# Fitting a nanobody to ribosomal protein uS17

This site on uS17, a protein of the bacterial small ribosomal subunit, posed a mixed chemical problem. A binder had to cover small hydrophobic patches, satisfy exposed backbone groups and accommodate charges of both signs. All structures here were modeled, so every effect on binding is a prediction rather than a measurement.

Target: MKREKVGRVVSDRMAKTIVVEVERRQRHPLYRKFVNKRSKFHAHDEANRAVIGDLVKIEETRPLSRKKHWKLVEILKQAEA

Starting nanobody: QVKLEESGGGSVQAGGSLRLSCAASGHTIRTSIVGWFRQVPGKEREGVARIIVVRGSTWYADSVRDRFTISQDNAKNTVYLQMNSLKLEDTAIYYCTLREYSPTRREAGPAVWGQGTQVTVSS

Backbone model:
Amino acid sequence: MKREKVGRVVSDRMAKTIVVEVERRQRHPLYRKFVNKRSKFHAHDEANRAVIGDLVKIEETRPLSRKKHWKLVEILKQAEA
Amino acid sequence: QVKLEESGGGSVQAGGSLRLSCAASGHTIRTSIVGWFRQVPGKEREGVARIIVVRGSTWYADSVRDRFTISQDNAKNTVYLQMNSLKLEDTAIYYCTLREYSPTRREAGPAVWGQGTQVTVSS
């Protein structure tokens, strides 16, 4: 089963590649309280469809390059700016 | 100063078609991201369709995919939204937006919004 993530596009400068920032609420291992964690993922955008600010769904895939282990599945909301 | 003028709205029976136009002045669409949003009063605006003109890349919301088509005419500096097989839920005010597109920018820039055009679908 392939993992999916939802996040915002924070970079679209590279051809066929976007950087997606995903925010997660995680339980702090020491304090037993929740904190927000943000991680960035490189995802393949074959058709260059996504732009900065878009809310997107990405899916885990075989490594497409050294850094690119995700692909764009869907643009959920276009950036309003 | 960039201005957008939407036109082509109106009333139509379900299953019908309308074509919206968004004419831009003061800036070329060729170097722009042009989008269509719609809003039903009392609800959040939702993105409908978008074109990144220099890339030729289009996007459509799932609710309109295969029914709506966005296109451009660079000579008239105009973007169109062809709306086919219209449904009651497509009733909304439709807004055109335009943003500068640059491959070197690091954040979404400000968008210019049109005044909106009403689309009403009846049974």

Numbering is sequential along each chain. At the start, binder framework residues W36, F37 and A49 gathered around target Q78. In CDR2, R50 formed a salt bridge with target D54, while W59 lay against target I75 and Q78. Binder I33 and I52 covered target V51.

## CDR2 and the target loop around N48

The mutant S57T/R106K/A111G performed about like the starting design in silico and was not kept. In CDR2, S57 had hydrogen-bonded to the backbone of target A47 and N48, which T57 only grazed. In CDR3, K106 no longer sat near the like charge of target R13, and position 111 remained marginal. Losses and gains may have canceled.

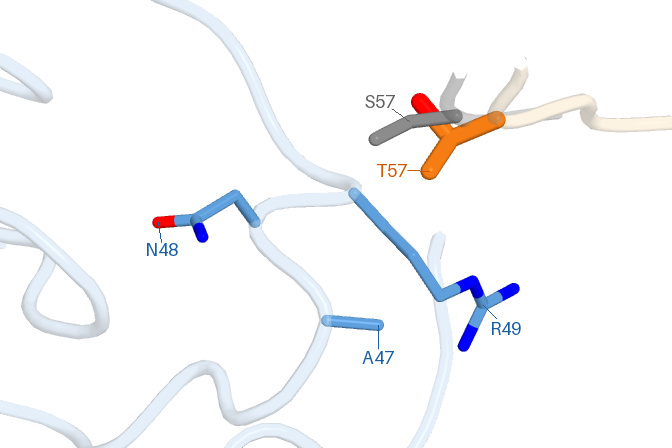
Binder S57T beside target A47, N48 and R49, with the old side chain gray, the new one orange and target residues blue. These views use one predicted model apiece and draw its polar contacts as dashes; the text goes by what most predictions agree on, which may be fewer bonds.

I52T/S57E/R106L was predicted to impair binding, and the model could not place the mutant reliably. Threonine may have covered target V51 less well than binder I52, or glutamate may have fitted poorly where S57 met the target backbone. No single mutation could be blamed.

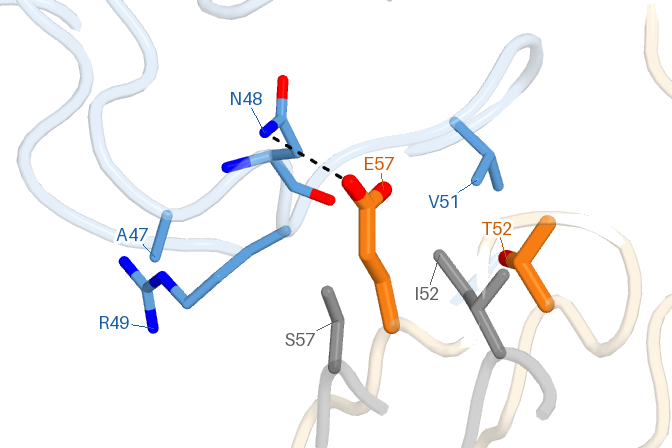
Binder S57E and I52T with target A47, N48, R49 and V51.

With I52L/S57T/E107S, predicted affinity was essentially unchanged, so the starting design stayed. Binder L52 gave up the packing against target V51, and T57 touched target R49 without serine's hydrogen bonds. S107 remained peripheral, although its neighbor R106 gained contact with target R13.

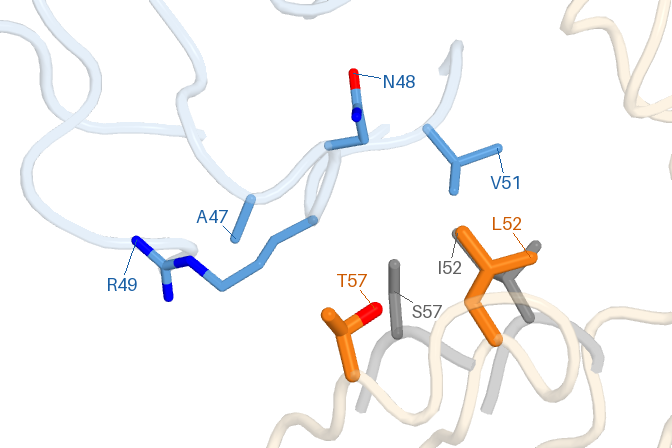
Binder S57T and I52L with target A47, N48, R49 and V51.

R50H/R105S/A108S underperformed severely in silico and yielded no dependable pose. Besides pairing with target D54, binder R50 had bonded to the backbone of target R49 and rested against Q78. Histidine is shorter and mostly neutral, making it a likelier cause than the mutations at 105 and 108, where contact had been faint.

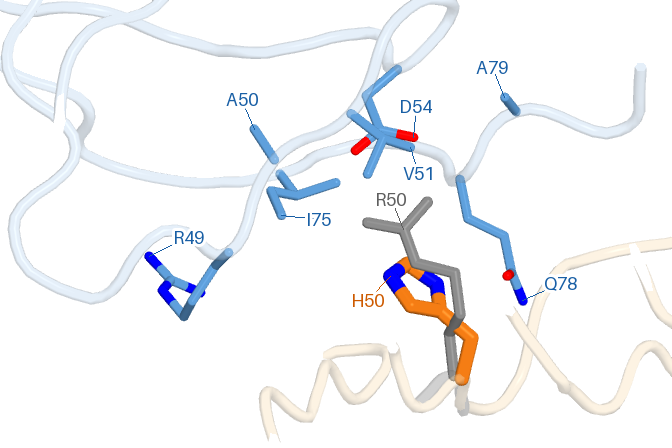
Binder R50H, overlaid on the earlier design's pose, near target R49, D54 and Q78.

R55E alone raised predicted affinity and became the current lead. This CDR2 mutation actually removed a hydrogen bond and packing at target N48. The gains lay elsewhere: binder R45 formed a salt bridge with target E80, binder R50 reached target V51, and binder R99 bonded to the backbone of target A81. The interface may have settled differently as a whole.

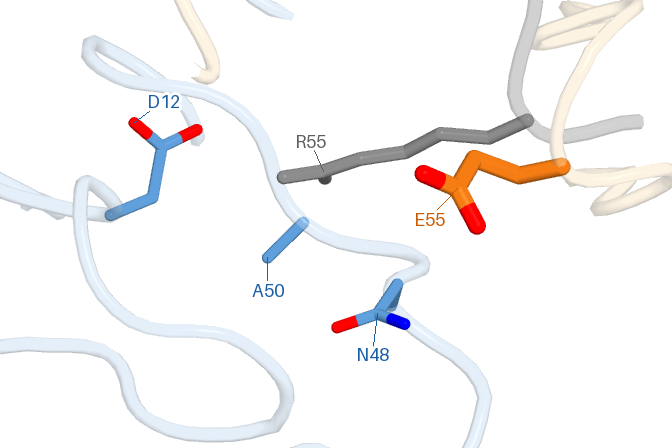
Binder R55E with target D12, N48 and A50.

## CDR3 and CDR2 across the D12 and N48 loops

E55R/E100P/E107S outperformed the current lead in silico and replaced it, despite undoing the previous mutation. R55 again leaned on target N48, position 107 lost a salt bridge to target R13, and position 100 had no lasting contact in either form. These contacts did not explain the gain, though proline may have restrained CDR3 in a useful shape.

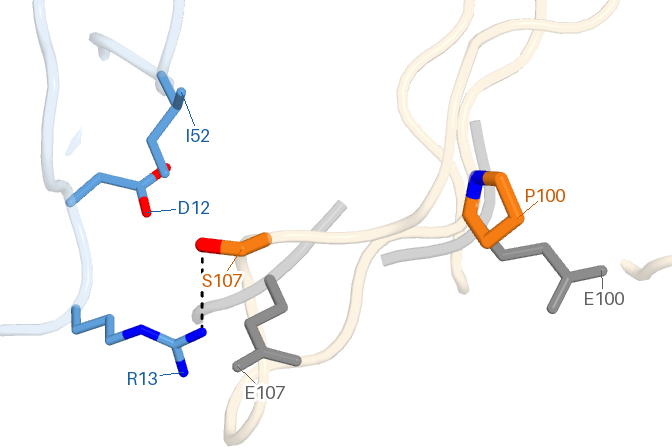
Binder E107S and E100P with target D12, R13 and I52.

R55E/S57T/P110G was predicted to improve binding further and became the current lead, retaining P100 and S107. E55 now hydrogen-bonded to target N48. Where S57 had been only loosely engaged, T57 bonded to the backbone of N48 and fitted against target A47 and R49. G110 made no stable contact, while binder R106 gained one with target A15. Earlier mutants containing T57 had been neutral, so any benefit from it probably depended on its surroundings.

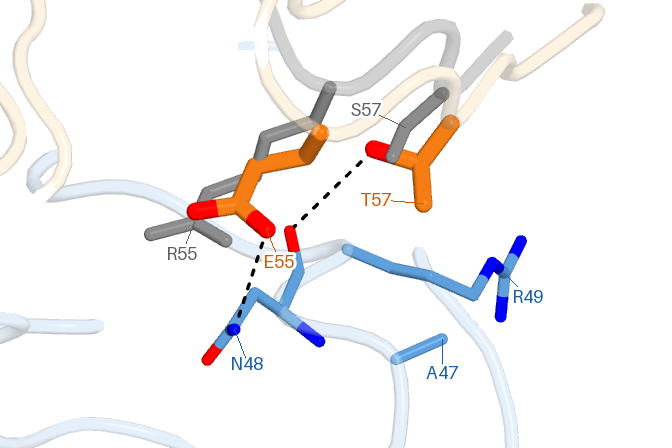
Binder S57T and R55E with target A47, N48 and R49.

Predicted affinity was far lower for E55R/T57S/S107G, which had no convincing pose. It replaced the residues bonded to target N48, along with S107, which by now hydrogen-bonded to target D12. Since R55 and S57 had served in an earlier lead, one plausible cause was that G107, together with G110, left CDR3 too flexible.

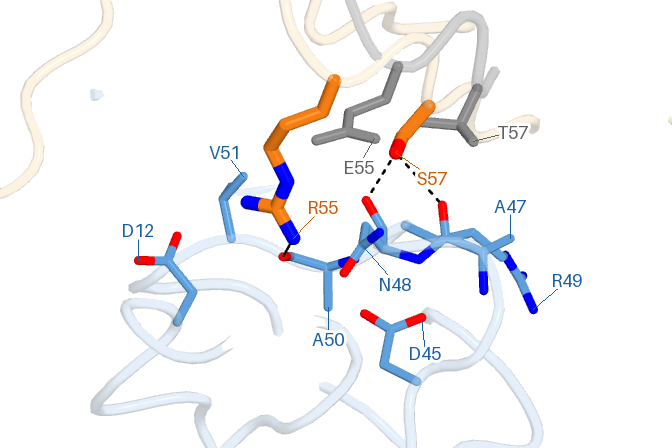
Binder E55R and T57S with target residues including A47, N48 and R49.

S107A underperformed the current lead in silico. Removing the hydroxyl removed the hydrogen bond to target D12. Binder I52 and Y101 also left target V51, and binder R99 lost its bond to the backbone of target I52. New contacts from binder R106 evidently did not compensate, suggesting that serine helped to position the loop.

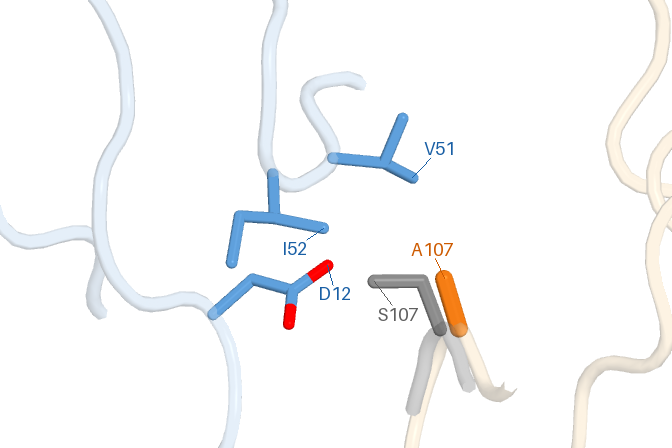
Binder S107A with target D12, V51 and I52.

## Around target D54, V51 and the C-terminus

R50H/R99Y/R106Q was predicted to impair binding greatly, and no reliable complex emerged. Each arginine had been engaged: R50 with target D54, R99 with target I52 and A81, and R106 with target D12, R13 and A15. Suspicion again fell on R50H, although it was not isolated.

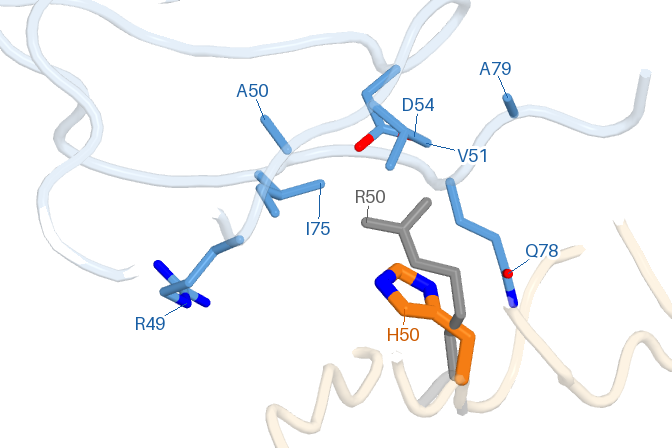
Binder R50H, superimposed on the earlier design's pose, near target R49, D54 and Q78.

T57F lowered predicted affinity. The ring reached target R49 and I75 but had no hydroxyl to offer the backbone of N48, and binder I52 and Y101 lost their hold on target V51. A small polar side chain appeared to suit this spot better than a bulky aromatic one.

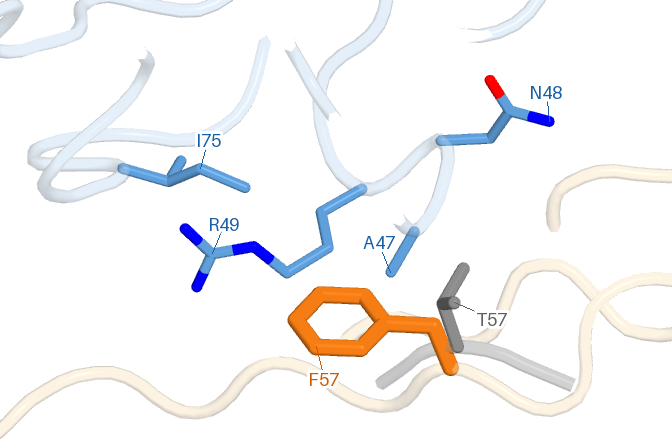
Binder T57F with target A47, N48, R49 and I75.

R99K made little difference in silico and was not adopted. Lysine kept this CDR3 position against target A81 and bonded to its backbone instead of that of target I52. Binder A111 gained contact with A81 as binder Y101 left target V51. Either long, positive side chain seemed acceptable.

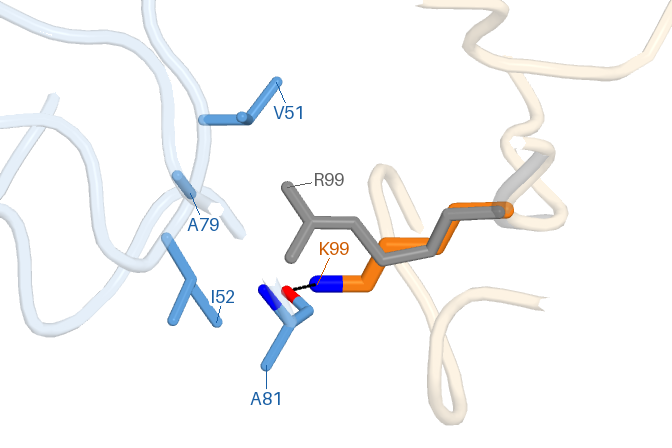
Binder R99K with target V51, I52, A79 and A81.

In CDR1, I33R left predicted affinity about level, and the current lead stayed. Arginine still covered target V51, presumably with its aliphatic stem. It added a hydrogen bond to the backbone of target A81, but binder R99 lost its bond to target I52, perhaps an even trade.

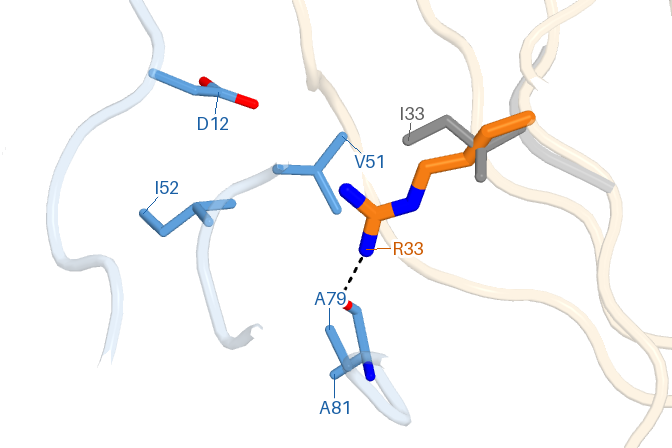
Binder I33R with target residues including V51, I52 and A81.

A111S had no clear effect on predicted binding and was set aside. Alanine had only skimmed target E80 and A81, and serine likewise brushed A81 without finding a hydrogen-bond partner on the target.

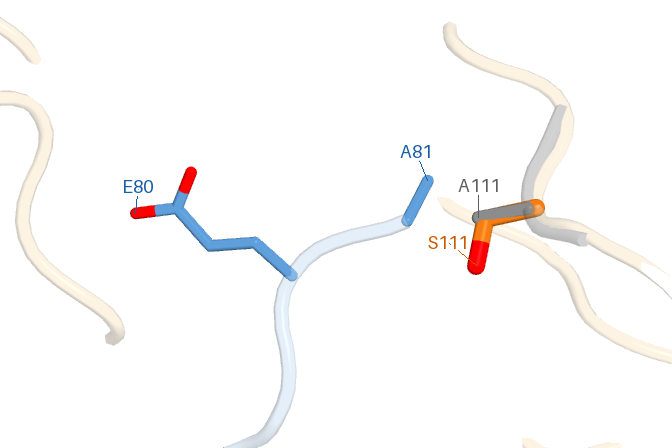
Binder A111S with target E80 and A81.

G35Y/R50Y/E55D underperformed by a wide margin in silico and could not be placed with confidence. Y50 could not reproduce the salt bridge to target D54, Y35 may have crowded target Q78, and D55 had less reach toward target N48. Any of these could have contributed.

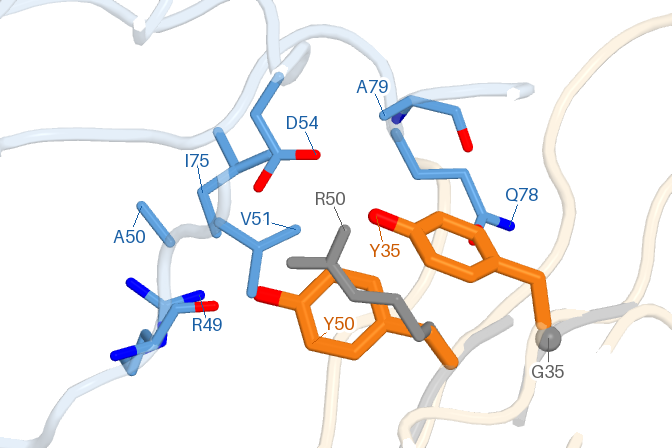
Binder R50Y and G35Y, overlaid on the earlier design's pose, near target R49, D54 and Q78.

## CDR3 beside target R13

For R106Y, predicted affinity was lower. Arginine had lain along target D12, R13 and A15, whereas tyrosine turned to target I52. Binder S107 lost its hydrogen bond to D12, and binder Y101 lost contact with target V51. Although R106 had initially looked like a source of charge repulsion, in this lead it seemed to help seat CDR3.

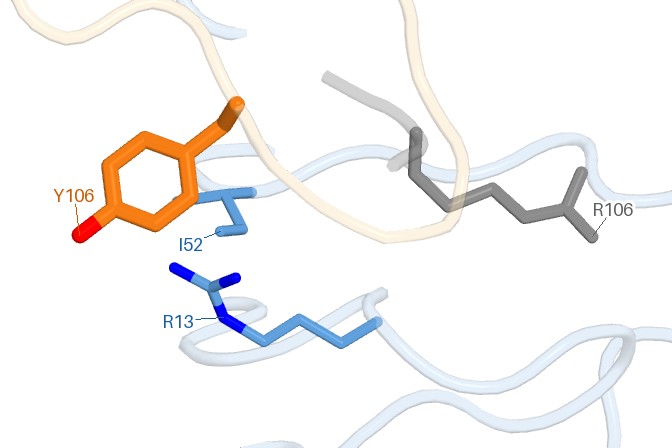
Binder R106Y, with the old binder laid onto the new pose, beside target R13 and I52.

## The whole interface

The best design carried R55E/S57T/E100P/E107S/P110G. Its predicted affinity was far higher than that of the starting nanobody, and its interface was modeled with confidence.

Final nanobody: QVKLEESGGGSVQAGGSLRLSCAASGHTIRTSIVGWFRQVPGKEREGVARIIVVEGTTWYADSVRDRFTISQDNAKNTVYLQMNSLKLEDTAIYYCTLRPYSPTRRSAGGAVWGQGTQVTVSS

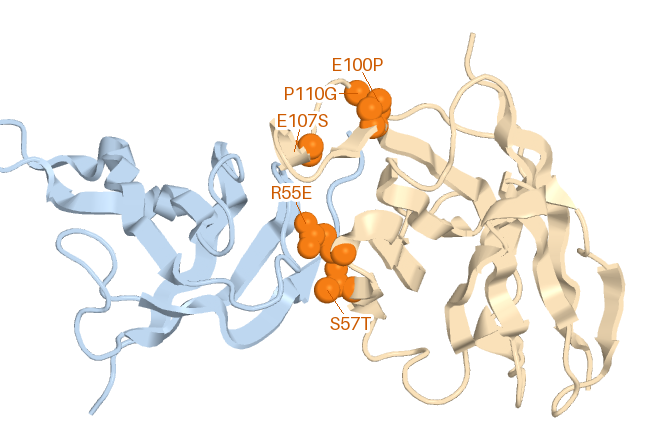
The final complex, with the target pale blue, the binder pale orange and side chains that differ from the start as orange spheres.

The predictions favored keeping binder R50 opposite target D54. Every mutant that replaced it fared far worse, though each carried other mutations too. Around it, binder W36, F37, A49 and W59 held target Q78, while binder R45 and W113 met target E80. None of these supporting positions was varied.

At the target's N48 loop, the models preferred binder E55 combined with a small hydroxyl-bearing residue, T57. Target V51 was covered by binder I33, I52 and Y101, with arginine tolerated at 33. In CDR3, the favored pattern was a long positive side chain at 99, arginine at 106 and serine at 107 facing target D12. P100 and G110 accompanied gains but were never tested alone. The predictions argued against aromatic rings at 57 or 106, against removing the hydroxyl at 107 and, above all, against combinations that gave up R50.